The binder covers a surface of coenzyme PQQ synthesis protein D from Clostridium made up of several strands, their connecting loops and a neighbouring patch of helices.

Target sequence: MLGYNTKVCQSKQIDTADLNGDKVMMNLDKGKYFALNSVGSHIWDMMIEEIYVKDLIKILLKEYNVNKKTCESNVLNYLGVLENEELITIK

Starting minibinder, 64 residues: MSEKAKKLLKALQEVIEELKKENPDYTSPFAYEGEGSTEDLMKKLNFTEEELKKYFKELKEEKE

Here is the predicted structure of the unmutated complex.
């Protein structure tokens, strides 16, 4: 269940390629590849080790001039996609 | 890096650029340019699934 008090972490064994600050991740079992922009790649890198969603959002609010509700909505949506595609684990 | 891995790299760079053009919403900067079909990618490059897997891993491992 993904929320503020959820810990998120990159799944192990995810194939990624770095392309000038963007990333491509590939899931052949699902027949899909996923492209992250530089911000998504930054968030991905923040999840190399376990991090609470609330702490991730807190960092992003300091780094970007963005409304808190907009940041929360975008982050939760993004992490939800990653979880649904099994690219991250949650605790 | 092999010539087929270079073709894969170029194809992925092109896909990313196309996805950036299709992303009209600034509120989407948090991540997600989009997704695509590996079947379409294999068809474009004339790769088998085994070749796609092999050459993508080559891109991952060749960080120079």

All structures and outcomes here are computed rather than measured, so real binding may differ. Each trial alters the parent sequence, meaning the best design so far. Substitutions are always in the binder.

## Trial 1: E33D+L41Y

Binder strand residue E33 pairs backbones with target A35 and touches N37, while L41 in helix 3 meets target Y33. Does E33D+L41Y strengthen or weaken the complex?

It is predicted to weaken it, and is dropped. D33 only grazes the target, while Y41 still meets target Y33. Losing contacts at position 33 without replacement may be the cost, though either substitution could be responsible.

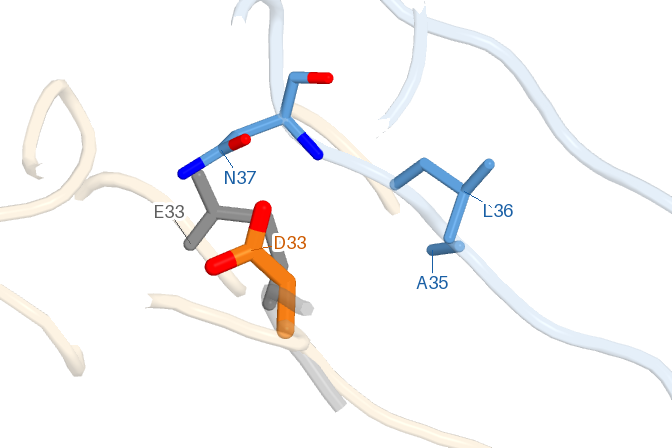
E33D beside target A35, L36 and N37, with the old side chain gray, the new one orange and target residues blue. Dashes in these pictures mark polar contacts in a single prediction; the discussion ignores those that don't recur across predictions.

## Trial 2: V15F+K63N

V15 in binder helix 1 touches target Y33, and K63 in helix 4 has no steady partner. Is V15F+K63N an upgrade for binding?

Yes, a predicted upgrade, and both substitutions are kept. F15 spans target Y33 and A35, while N63 hydrogen-bonds to the backbone of target D18. The broader nonpolar surface, the new bond or both may help.

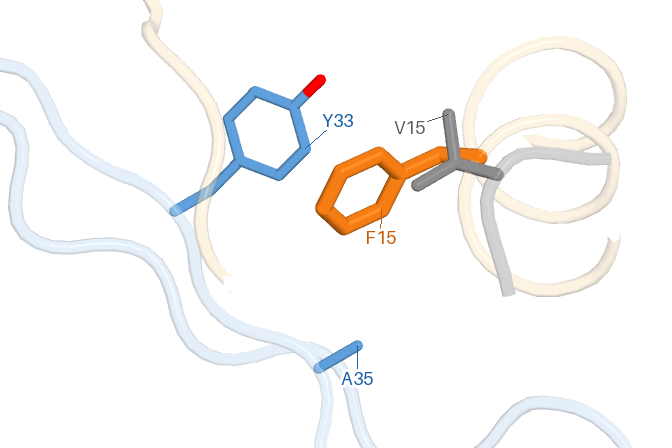
V15F with target Y33 and A35.

## Trial 3: K20R

K20 in binder helix 1 forms a salt bridge with target D22. If K20R is introduced, is binding predicted to drop?

No, it is predicted to stay level, and the parent sequence stands. Arginine keeps the bridge, suggesting that either positive side chain serves.

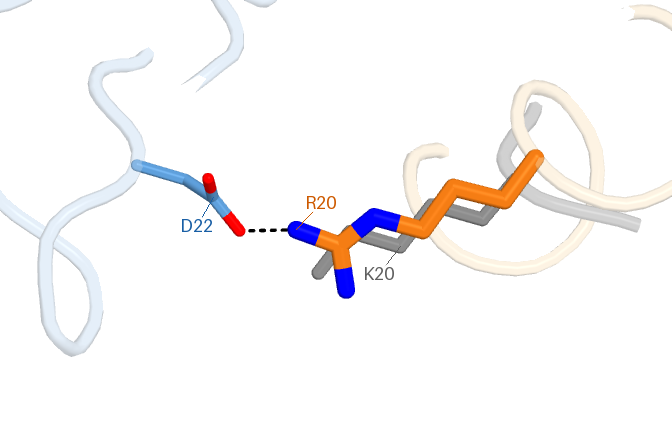
K20R with target D22.

## Trial 4: F30W+E49F

Binder loop residue F30 nestles among target helix residues V39, I43, C71, N74 and V75. E49 in binder helix 4 brushes target L28. Could F30W+E49F give a tighter hold?

No, the modelled hold stays similar, and neither is kept. W30 occupies much the same patch without target V39, and F49 rests on target L28. The added bulk apparently brings no net benefit.

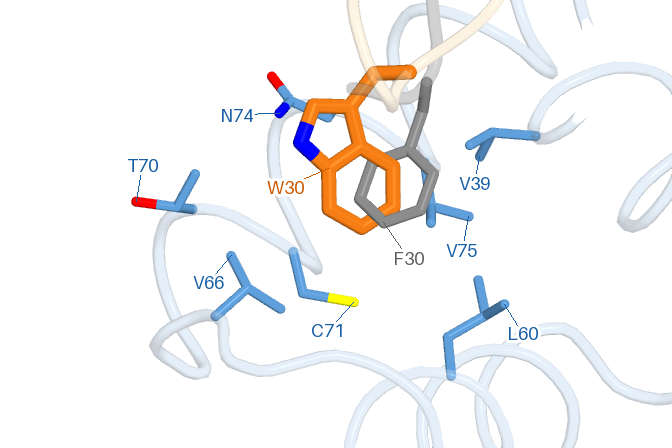
F30W amid target V39, C71, N74 and V75.

## Trial 5: I16W

I16 in binder helix 1 lies against target L19, D22 and V24. Does I16W leave binding intact?

No, it impairs predicted binding, so isoleucine stays. Tryptophan retains target D22 but trades L19 and V24 for A35, L36 and N37. Its large ring probably cannot fit the nonpolar site that isoleucine fills.

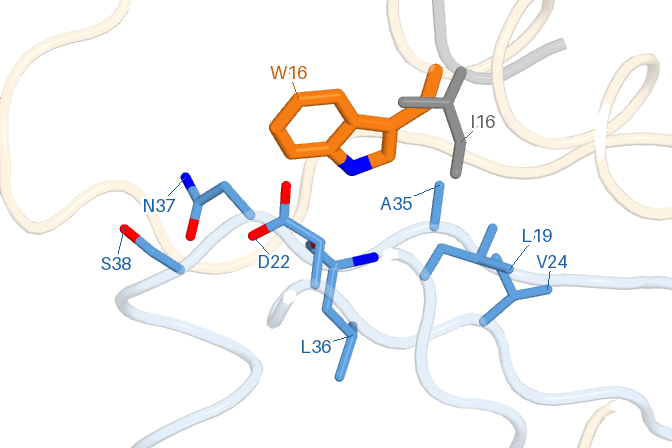
I16W with target L19, D22, V24 and A35 through S38.

## Trial 6: F30V+L41F

Binder F30 fills the target's helical patch, and binder L41 touches target Y33. Is F30V+L41F affinity-enhancing, affinity-reducing or affinity-neutral?

Affinity-reducing in the prediction, so the pair is dropped. V30 touches target N74 and Y78, abandoning V39, I43, C71 and V75, while F41 stays on target Y33. Valine is plausibly too small, although its effect is not isolated.

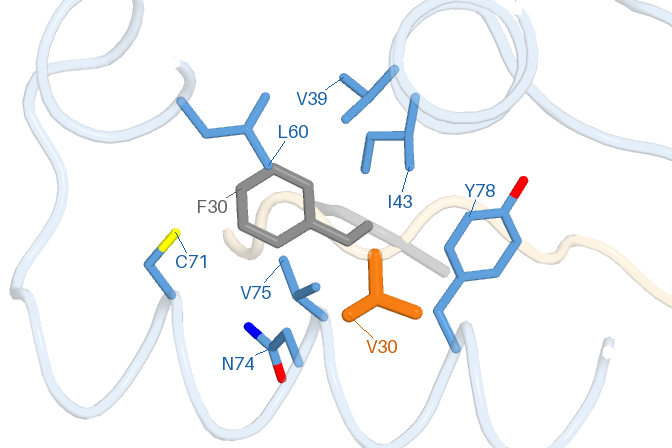
F30V with target V39, I43, C71, N74, V75 and Y78.

## Trial 7: I16D+G36Y

Binder I16 contacts target L19, D22 and V24, and binder strand residue G36 pairs backbones with target Y33. Does I16D+G36Y strengthen or weaken the complex?

It greatly weakens the modelled complex and is discarded. D16 loses its packing and puts a negative charge near target D22. Y36 keeps the backbone bond and presses against target Y33 and A35. Repulsion and crowding may both contribute.

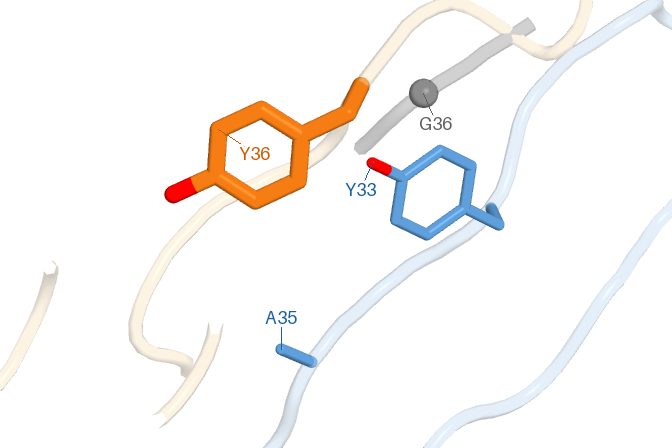
G36Y with target Y33 and A35.

## Trial 8: E33P+E64Q

Binder E33 hydrogen-bonds to target A35 and N37 and touches L36, while the binder's terminal E64 has no lasting contact. Is E33P+E64Q an upgrade over the parent sequence?

Yes, a computed upgrade, and both carry forward. Proline, lacking a backbone NH, gives up the bond to target A35 but settles against F34, L36, Y78 and V81. Binder Y26 gains contacts with target A35 and L36, while Q64 merely skims target T16 and D18. The new hydrophobic packing is a likely explanation, though neither substitution is tested alone.

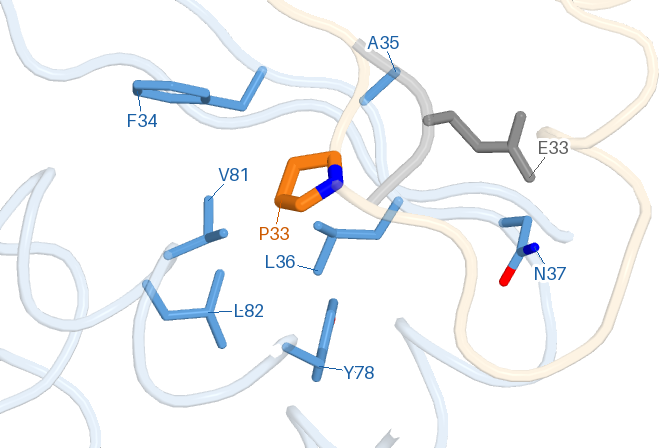
E33P with target F34, L36, Y78 and V81.

## Trial 9: G36W

Binder G36 meets target Y33 through a backbone hydrogen bond. Assuming G36W is made, is binding predicted to drop?

Yes, it is predicted to drop sharply, so glycine stays. W36 keeps the bond and leans on target Y33, but binder Y26 loses hydrogen bonds to target D22 and N37, and binder P33 leaves target F34. As with tyrosine, a bulky ring here may disturb the strand's fit.

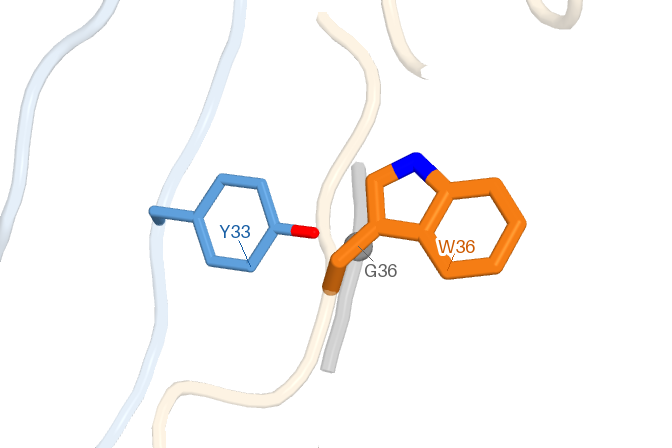
G36W with target Y33.

## Trial 10: E39S

E39 in binder helix 3 scarcely reaches target G31. Could E39S tighten the hold?

No, the expected hold is similar, and E39 remains. Serine is equally peripheral, which probably explains the indifference.

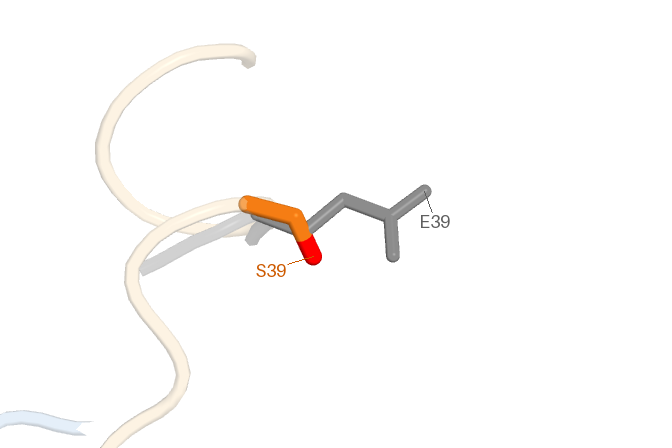
E39S, with no target residue close enough to draw.

## Trial 11: P29G

Binder loop residue P29 rests on target V39. Does P29G leave binding intact?

Yes, and predicted binding improves greatly, so P29G joins the parent sequence. Glycine itself only grazes target N37, but neighbouring binder F30 gains a backbone hydrogen bond to N37 and reaches target L60. Removing proline's rigid ring may let the loop seat better.

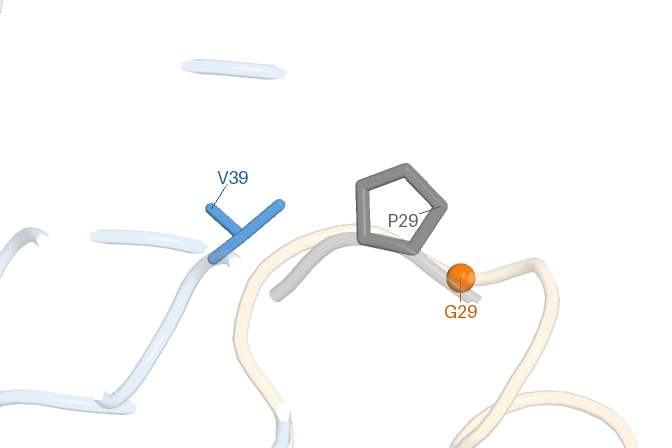
P29G with target V39.

## Trial 12: F15M

Binder F15 covers target Y33 and A35. Does F15M count as affinity-enhancing, affinity-reducing or affinity-neutral?

It is computed to be affinity-reducing, so phenylalanine stays. Methionine keeps target Y33 but loses A35, suggesting that a flat ring covers this strand better than a flexible chain.

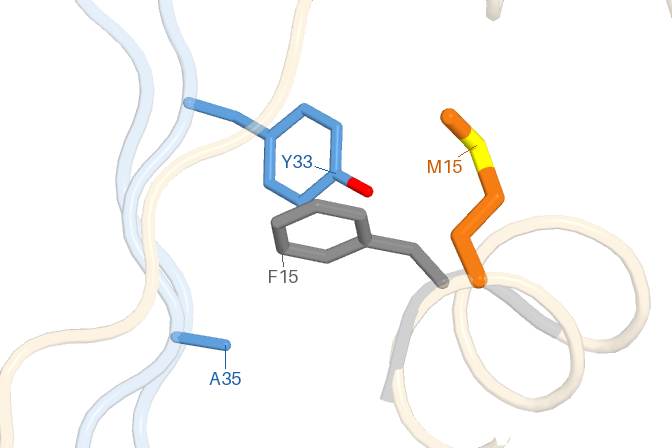
F15M with target Y33 and A35.

## Trial 13: L12M+Q13M

In binder helix 1, L12 contacts target V24 and Y33, and Q13 brushes target L19. Does L12M+Q13M strengthen or weaken the complex?

It is predicted to do neither, and is not kept. M12 preserves leucine's contacts, probably through similar size and chemistry. M13 lies against target L19 without evident benefit.

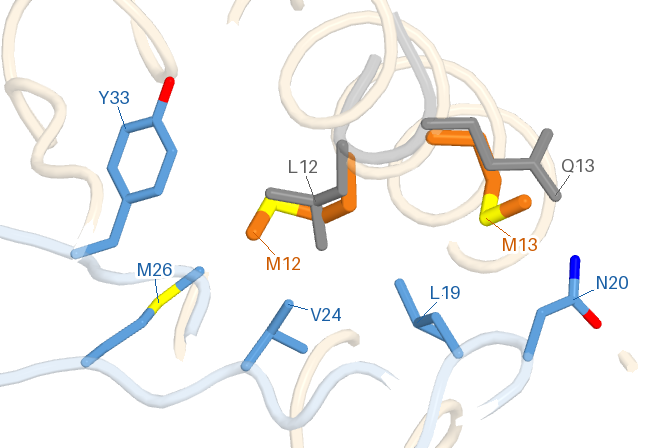
L12M+Q13M with target L19, V24 and Y33.

## Trial 14: L12V+F15I

Binder L12 touches target V24 and Y33, and binder F15 touches target Y33 and A35. Is L12V+F15I an upgrade?

No, it is a large predicted downgrade and is discarded. V12 exchanges target Y33 for L19, and I15 loses target A35. These smaller, beta-branched residues reach less far and suit helices less well, so both may contribute.

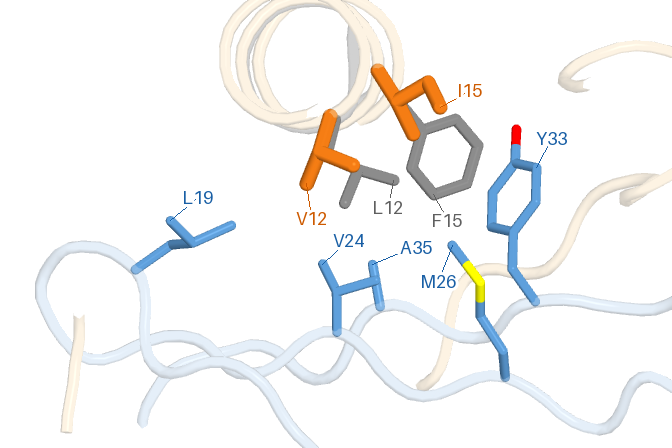
L12V+F15I with target L19, V24, Y33 and A35.

## Trial 15: A31I+T38S

Binder loop residue A31 touches target V39 and Y78, and its backbone bonds to N74. T38 in binder helix 3 hydrogen-bonds to target G31 and also contacts L28, K32 and Y33. With A31I+T38S, is binding predicted to drop?

Yes, a steep drop is predicted, and neither is kept. I31 contacts target I43, N74, V75 and Y78 but loses the backbone bond. S38 holds only target G31. A displaced loop, threonine's missing methyl group or both could be responsible.

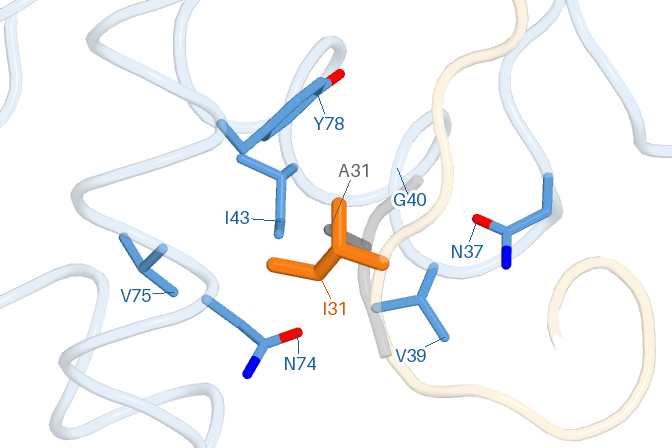
A31I with target V39, I43, N74, V75 and Y78.

## Trial 16: L41I

Binder L41 sits against target Y33. Could L41I give a tighter hold?

No, the modelled hold is about the same, so leucine remains. Isoleucine meets the same ring, apparently offering an equivalent nonpolar surface.

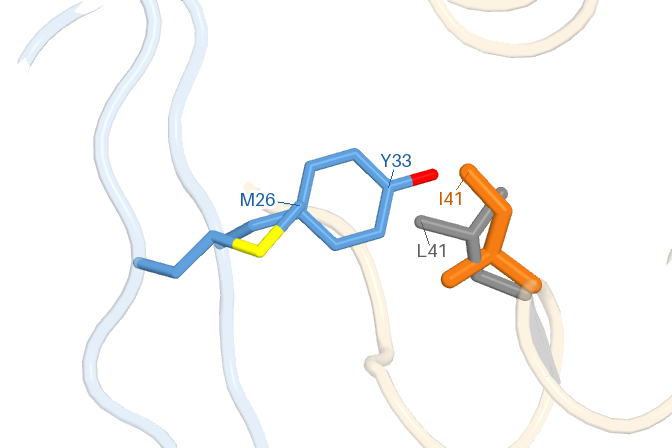
L41I with target M26 and Y33.

## Trial 17: Y26R+E49Q

Y26 in binder helix 2 packs and hydrogen-bonds with target D22, L36 and N37, while binder E49 skims target L28. Does Y26R+E49Q leave binding intact?

No, it severely impairs predicted binding and is dropped. R26 hardly reaches target N37, and binder A31 and Y32 lose backbone bonds to target N74 and N37, respectively. Q49 remains marginal, so losing tyrosine is the likelier cause, though it is not isolated.

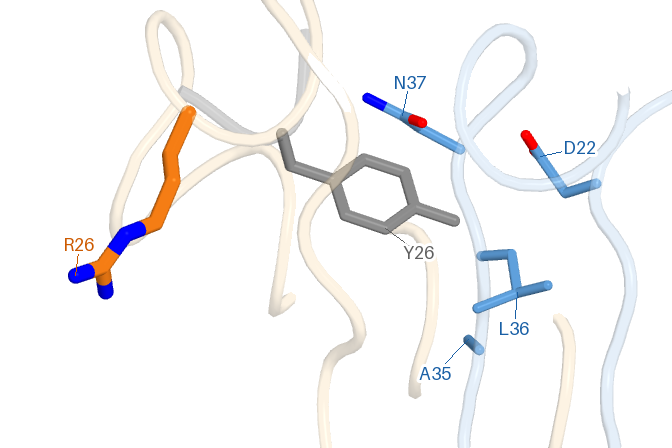
Y26R with target D22, A35, L36 and N37.

## What this target wants

The best design carries V15F+P29G+E33P+K63N+E64Q and is predicted to bind far better than the start, with a confidently modelled interface.

Final sequence: MSEKAKKLLKALQEFIEELKKENPDYTSGFAYPGEGSTEDLMKKLNFTEEELKKYFKELKEENQ

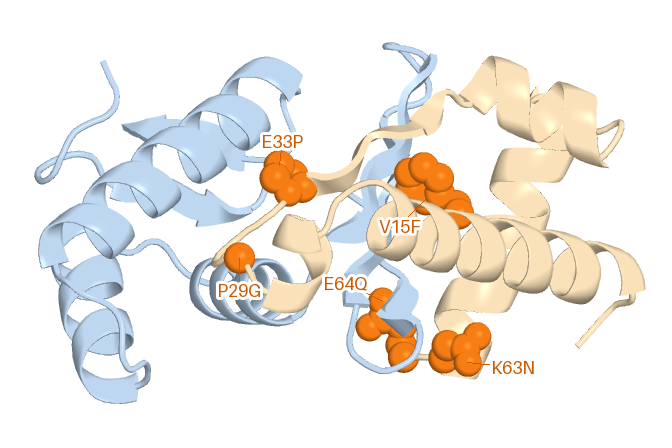
The final complex, with the target pale blue, the binder pale orange and side chains that differ from the start as orange spheres.

The predictions favor a binder strand whose G34 and G36 pair with target A35 and Y33, followed by T38 bonding to target G31. At the target's helices, they favor glycine at binder position 29 and an aromatic at 30. The best design also has a small A31, a nonpolar P33 and a hydrogen-bonding Y26, although the evidence for these, as for positions 30 and 38, comes from paired substitutions.

Over the target's strands, the predictions favor leucine or methionine at binder position 12, phenylalanine at 15, isoleucine at 16, and leucine or isoleucine at 41. Binder L52, F56 and K60 add contacts but are untested, while positions 13, 20 and 39 tolerate the changes tried.

The predictions disfavor bulky rings at binder positions 16 and 36, methionine at 15 and proline at 29. Paired substitutions also warn against aspartate facing target D22, smaller side chains at binder positions 12, 15, 30 and 38, a larger one at 31, and arginine at 26.